# Tuning an antibody Fv against a YlxR family protein

The target is a YlxR family protein from Clostridia, possibly a single domain of it.

Target sequence: MCVACRQMKEKKELIKVTKPKEGPIQIDETGKLPGRGAYVCKNPDCVKKAKKARGFERAFKCALPEDLYEKLDEVAKDG

Starting Fv, with each chain numbered sequentially: VH: QVQLVQSGAEVKKPGSSVKVSCKASGGIFSVSAISWVRQAPGQGLEWMGGIIVQFGTTNYAQKFQGRVTITADESTSTAYMELSSLRSEDTAVYYCARGLLQGRGGGRALKVWGQGTLVTVSS VL: AIRMTQSPSSVSASVGDRVTITCRASQGIDDDLAWYQQKPGRAPKLLISTASKLRSGVPSRFSGGGSGRGFTLTISSLQLEDFATYYCQQTYSDPSTFGQGTKVEIK

Predicted starting complex, target first:
């Protein structure tokens, strides 16, 4: 489910971000990192909405790496 | 816009090595998946291997296992492919390419391509 | 490694013709298939990803179809700039592999 639009989508339509028990929160490019996952659509508008609403901060209940939303925008534009 | 600029053409003798560079500009290099693809004269495309820069994870086609090394330097936004024990059959244009930024493992659809580097292996 | 087989190896066609290129995988690859166009002396250009997703800036006369093991690239009305070699690529598993290519030539 996208943290911005809250729609259920196929994994191919989503960008996965993983919070591991140890190590940094990061984009899970292969979908294979162990840890807690959260998702946003591969859509620049959904990434912008997630940033404004602090969607990943709320999903993970913590602060994020400073450049996470910038990296998400890069991946979403790739779509 | 992401652009990939490769190092120049090289002429090599059999048994030597070549290291081709691939400098990225634009975009965010750390989230890149970079593949190396070669094309011998008049032949098709051949995937050699790739690197997921964020993790440093490499994968190589079996044909090149043991001869190819793919690396990335985040500080210079540059990927490298080194091919050793060169033979005349290795004469080809070598491309780097940036894949779509999510996929199954290292294989990706390749959206952005470098200009290619001709490597000629002759005695 | 997953073997990708294209057919035909070449096709002679005229401007305005409908051209269909087929790509078959040696095992199921879902829709993890890309299509490329390559002109002599140039790097390949990505046309289609995920079997049917037309990439931005690619003319709508290009379309892709199929899933599993059988895939097609169709050019609905061939233009002069479409004479090139076309490749499929599976992105399902490492090592990624390309088909051998299909050359589209002027009749």
């Amino acid at each position: 489910m996208c943290v911005a639009c809250r729609q259920m989508k196929e994994k191919k339509e989503l960008i996965k971000v993983t919070k591991p028990k140890e190590g940094p929160i990061q984009i899970d490019e292969t979908g294979k990192l162990p840890g807690r996952g959260a998702y946003v659509c591969k859509n620049p508008d959904c990434v912008k909405k997630a940033k404004k609403a602090r969607g990943f901060e709320r999903a993970f209940k913590c602060a994020l790496p400073e450049d996470l939303y910038e990296k998400l925008d890069e991946v979403a534009k790739d779509g | 816009q992401v652009q990939l600029v490769q190092s120049g053409a090289e002429v090599k003798k059999p048994g030597s090595s070549v290291k081709v560079s691939c400098k990225a500009s634009g975009g965010i290099f750390s989230v890149s998946a970079i593949s190396w693809v070669r094309q011998a004269p008049g032949q098709g495309l051949e995937w050699m291997g790739g690197i997921i820069v964020q993790f440093g994870t490499t994968n190589y086609a079996q044909k090149f296992q043991g001869r190819v090394t793919i690396t990335a330097d985040e500080s210079t936004s540059t990927a490298y492919m080194e091919l050793s024990s060169l033979r005349s059959e290795d004469t080809a244009v070598y491309y780097c390419a940036r894949g779509l930024l999510q996929g199954r493992g290292g294989g990706r659809a390749l959206k952005v391509w470098g200009q290619g580097t001709l490597v000629t292996v002759s005695s | 490694a997953i073997r990708m087989t294209q057919s035909p190896s070449s096709v002679s066609a005229s401007v305005g013709d409908r051209v269909t290129i087929t790509c078959r995988a040696s095992q199921g690859i879902d829709d993890d298939l890309a299509w490329y166009q390559q002109k002599p002396g140039r790097a390949p250009k990505l046309l289609i990803s995920t079997a049917s997703k037309l990439r931005s800036g690619v003319p709508s006369r290009f379309s892709g179809g199929g899933s599993g093991r059988g895939f097609t690239l169709t050019i609905s009305s061939l233009q002069l700039e479409d004479f090139a070699t076309y490749y499929c690529q599976q992105t399902y598993s490492d090592p990624s592999t390309f088909g051998q290519g299909t050359k589209v030539e002027i009749k």

All structures here are modeled, so every effect on binding is a prediction rather than a measurement.

## The heavy CDR-H3 tip and surrounding loops

The first candidate, heavy R104W with light D30S, is expected to strengthen the complex greatly. Heavy R104 has no stable contact, whereas the tryptophan lies against target K11, L14, K16, G31 and Y39 and hydrogen-bonds to the backbones of K11, L14 and E29. Light S30 only grazes target K12. An aromatic ring plausibly suits this lysine-rich patch better than another positive charge, though the swaps are not tested separately. Both enter the baseline.

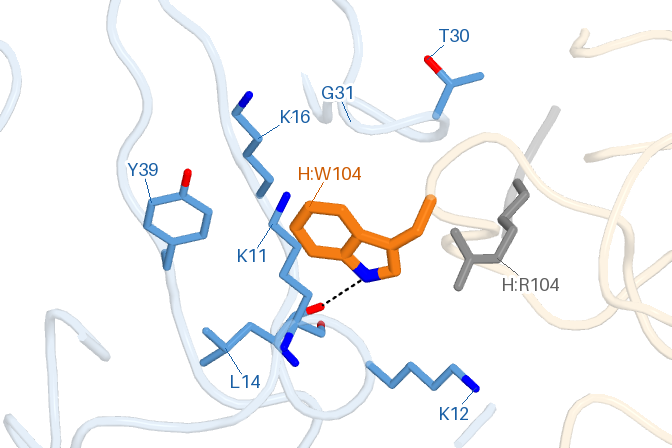
Heavy R104W near target K11, L14, K16, G31 and Y39, with the old side chain gray, the new one orange and target residues blue. In every panel, a dashed line is a polar contact in that particular model; the text goes by what most predictions agree on, which may be fewer bonds.

With heavy S30E and light K53N, predicted binding suffers badly. The glutamate only brushes target K71, forming no salt bridge, and light N53 gives up the lysine's hydrogen bond to the target G79 backbone. Heavy L101 also shifts away from target E74 and V75. Neither swap is kept.

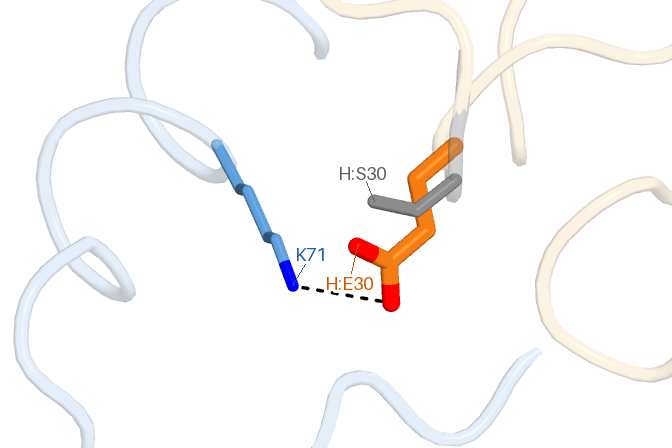
Heavy S30E beside target K71.

The heavy G103N variant is a stronger predicted binder than the baseline. Heavy 103 still bonds to target E29 through its backbone, and heavy Q102 gains a backbone hydrogen bond to that residue. Asparagine is less flexible than glycine, so it may steady the loop around the glutamate. This swap carries forward.

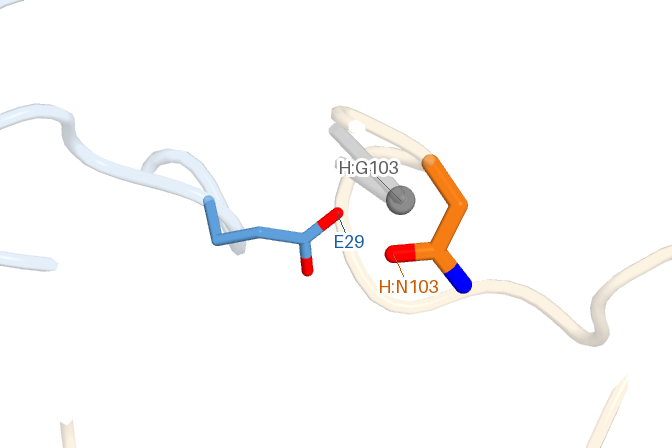
Heavy G103N beside target E29.

Heavy W104F with light R55Q/D94S is expected to weaken the complex sharply. Phenylalanine still rests against target K11, K16 and G31, but it lacks the indole NH, and the hydrogen bonds at heavy 104 disappear. Heavy Q102 and N103 lose bonds to target E29 as well. Light Q55 drops the arginine's bonds to the target D78 and G79 backbones, while light 94 makes no lasting contact either way. The damage could come from either chain, and the baseline stands.

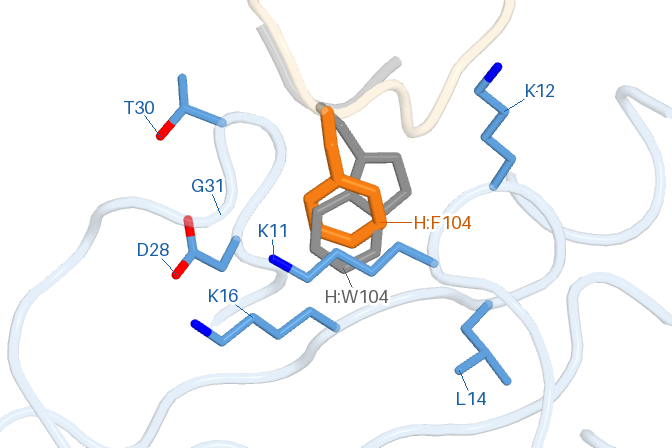
Heavy W104F among target K11, K16, T30 and G31.

## Heavy CDR-H3 along the target helix, and CDR-H2

For heavy G99N/L101F/G105A, predicted binding falls steeply. In the baseline, heavy L101 sits against target E74, V75 and D78, while the two glycines lightly touch target D78, E29 and T30. The candidate yields no reliable bound structure, so contacts cannot explain the result, and it is dropped.

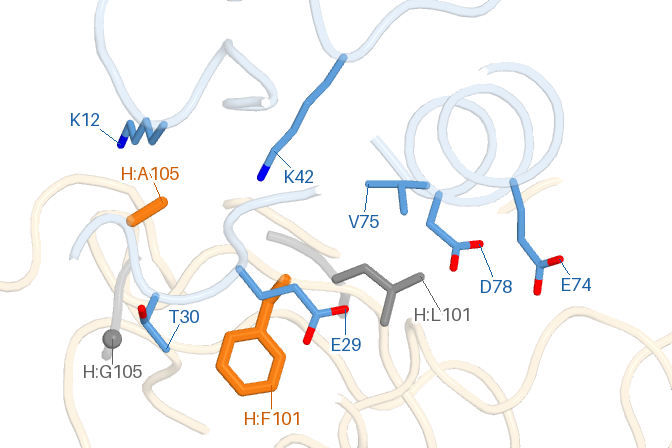
Heavy L101F and G105A with target E29, T30, E74, V75 and D78.

The heavy L100K/G105S candidate is a much weaker predicted binder than the baseline. Leucine at heavy 100 leans on target D78, but lysine barely reaches it and forms no salt bridge. Serine loses the glycine's light contact with target E29 and T30, and the heavy N103 bond to target E29 goes too. The loop may be seated less well, and both swaps are discarded.

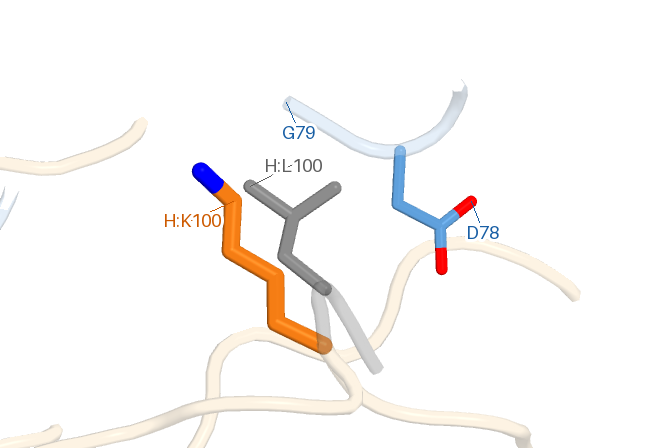
Heavy L100K near target D78 and G79.

Heavy F55L/L101F/W104S is expected to leave the complex about as strong as before. Serine surrenders the tryptophan's broad contacts, and heavy L55 only skims target L33, where phenylalanine was seated. However, heavy F101 reaches target I15, I27 and E29 while keeping V75 and D78, and heavy Q54 and N103 gain hydrogen bonds to target Q26 and K11. These gains may offset the losses, so tryptophan is not indispensable in every setting. The baseline is unchanged.

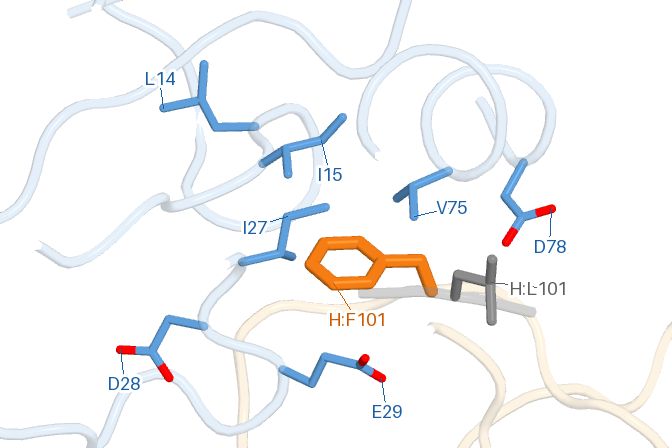
Heavy L101F among target I15, I27, E29, V75 and D78.

With heavy A33V/I52L/Q102G, predicted binding improves. Glycine gives up the glutamine's contact with target I15 and its side-chain hydrogen bonds, but its backbone bonds to target E29 and K42. Heavy L52 settles against target E29, which isoleucine only grazed, and heavy F55 moves there from target L33. Heavy 33 stays out of contact. A closer fit around the glutamate could explain the gain, although no single swap can be credited. All three join the baseline.

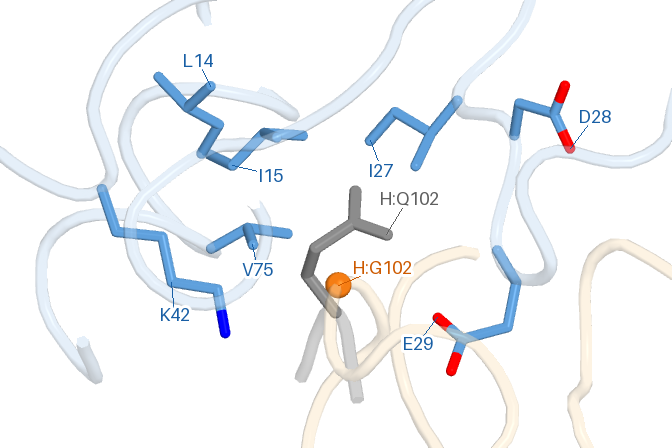
Heavy Q102G near target I15, E29 and K42.

## The loops around target E29

The heavy F55Y/G102Q plus light R55Q candidate is predicted to bind far more weakly than the baseline. Tyrosine adds hydrogen bonds to the target I27 and E29 backbones, and the restored glutamine bonds to target K42. Yet heavy 102 through 105 lose backbone bonds to target E29, and light Q55 forfeits the salt bridge to target D78. The new bonds apparently cannot cover those losses, so nothing is retained.

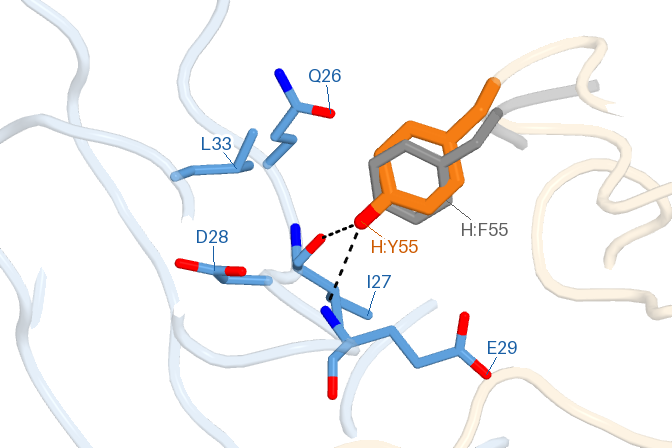
Heavy F55Y beside target Q26, I27 and E29.

Heavy G27K/G105Y is expected to weaken the complex severely. Heavy K27, replacing a glycine that brushed target E74, forms a salt bridge with target E70, but its neighbor heavy I28 loses its hold on target E70, K71 and E74. Tyrosine lies against target K11 and K12 in place of the glycine's backbone bonds to target E29. Both side chains find partners, seemingly at the expense of better contacts, and the baseline holds.

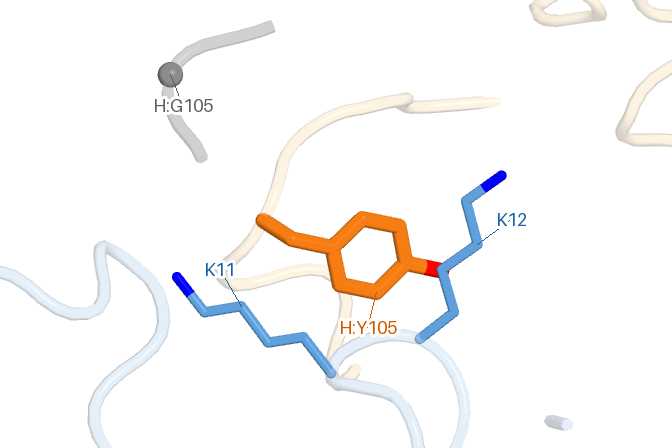
Heavy G105Y near target K11 and K12, with the old binder overlaid on the new pose.

## Heavy position 100 and its neighbors

For heavy F55Y/L100R, predicted binding drops a long way. Tyrosine again bonds to the target I27 and E29 backbones and keeps the ring contact with E29. Arginine leaves target E74, where the leucine now rests, and ends up near target K42. Repulsion between those positive charges may contribute, though the tyrosine could share the blame. The pair is set aside.

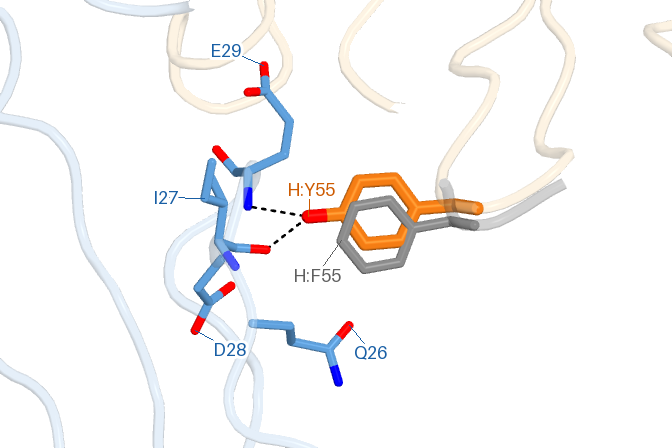
Heavy F55Y with target Q26, I27, D28 and E29.

The heavy T58A/L100R variant is a weaker predicted binder than the baseline. Heavy 58 has no persistent target contact before or after, which points toward the arginine. It trades the leucine's contact with target E74 for a glancing touch on V75 and D78, with no salt bridge to either acid. The baseline stays.

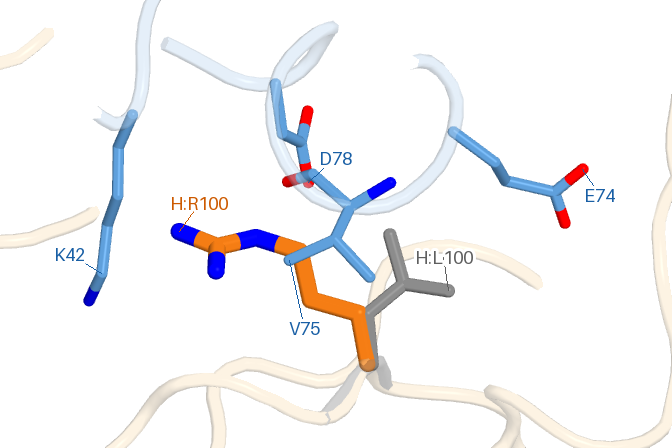
Heavy L100R near target K42, E74, V75 and D78.

Heavy L100R/N103G is expected to leave the complex much weaker. This time arginine moves from target E74 to lie firmly against V75 and D78. Glycine loses the asparagine's backbone bond to target E29, and heavy W104 loses a bond to E29 and its contact with target K16. That fits the earlier suggestion that asparagine steadies the loop. Neither swap survives.

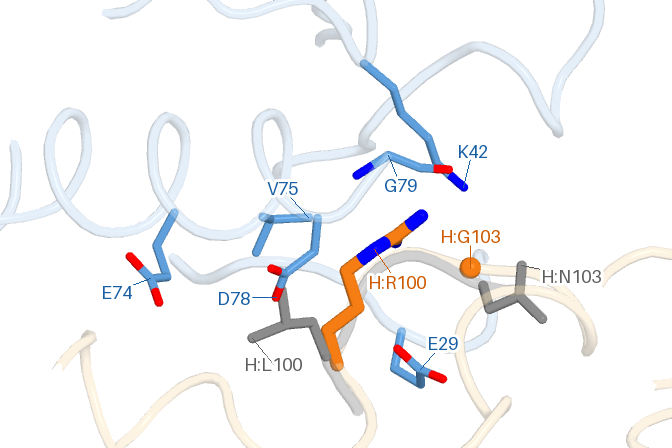
Heavy L100R and N103G with target E29, K42, V75 and D78.

With heavy L100M/N103Q and light D32F, predicted binding suffers heavily. Methionine keeps the contact with target E74 and adds V75 and D78. However, heavy Q103 and W104 lose backbone bonds to target E29, and light F32 abandons the aspartate's salt bridge to target K12. These polar losses probably outweigh the extra packing, so the baseline remains.

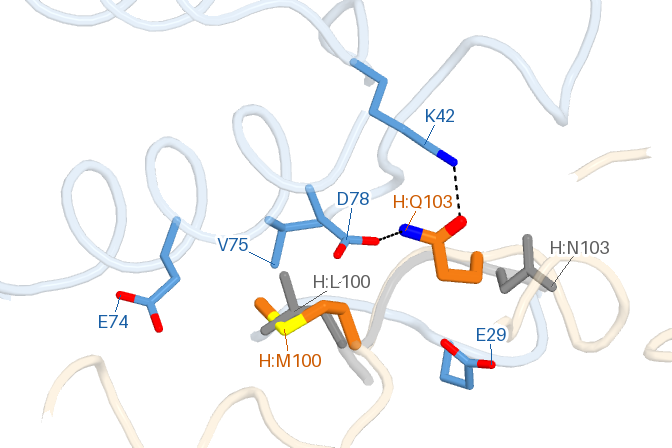
Heavy L100M and N103Q with target E29, K42, E74, V75 and D78.

The heavy Q54M/L100R candidate is predicted to bind more weakly than the baseline. Methionine touches target I27 and K71 but cannot replace the glutamine's hydrogen bonds to target Q26 and the I27 backbone. Arginine lies along target E74 and K77 and bonds to their backbones, still without a salt bridge. Even this better-connected arginine does not rescue the pair, and neither is adopted.

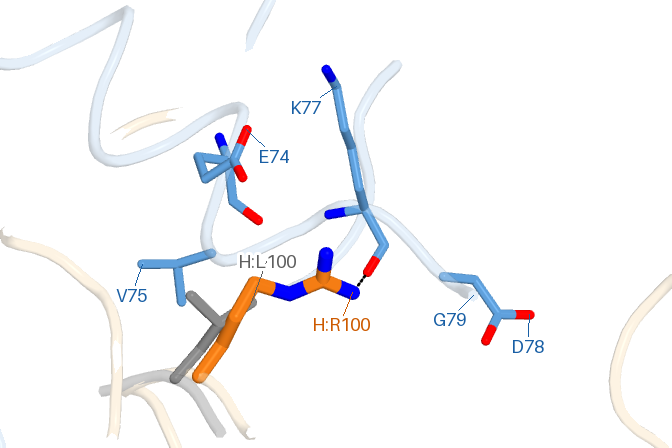
Heavy L100R beside target E74 and K77.

## The whole interface

The best design carries heavy A33V/I52L/Q102G/G103N/R104W and light D30S. It is predicted to bind far better than the starting Fv, with a confidently modeled interface.

Final sequence: VH: QVQLVQSGAEVKKPGSSVKVSCKASGGIFSVSVISWVRQAPGQGLEWMGGILVQFGTTNYAQKFQGRVTITADESTSTAYMELSSLRSEDTAVYYCARGLLGNWGGGRALKVWGQGTLVTVSS VL: AIRMTQSPSSVSASVGDRVTITCRASQGISDDLAWYQQKPGRAPKLLISTASKLRSGVPSRFSGGGSGRGFTLTISSLQLEDFATYYCQQTYSDPSTFGQGTKVEIK

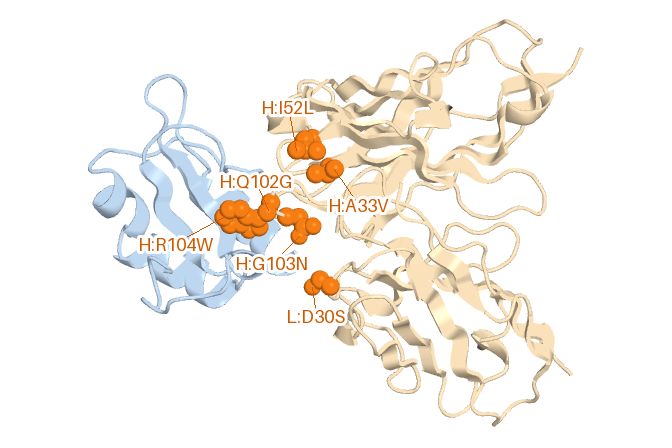
The final complex, with the target pale blue, the binder pale orange and side chains that differ from the start as orange spheres.

The predictions favor a binder that wraps target E29. Heavy G102, N103, W104 and G105 supply backbone hydrogen bonds, heavy L52, F55 and L101 provide hydrophobic contact, and heavy R108 adds a salt bridge. Asparagine at heavy 103 has the clearest support, being the only swap tested alone. At heavy 104, tryptophan suits the patch formed by target K11, K16, G31 and Y39, although serine is tolerated alongside heavy F55L/L101F.

Along the target helix, the models favor hydrophobic side chains at heavy I28, V31 and L100. Around the edges they favor polar partners: heavy Q54 for target Q26 and I27, heavy R98 for target E74, light R55 for target D78, and light D31 and D32 for target K12.

The swaps to avoid are a positive charge at heavy 100, anything larger than glycine at heavy 105, tyrosine at heavy 55 and glutamine at light 55. Each appears only in candidates with weaker predicted binding, though always alongside other swaps. Above all, a new side-chain contact is a poor trade in these models when the backbone bonds to target E29 are lost with it.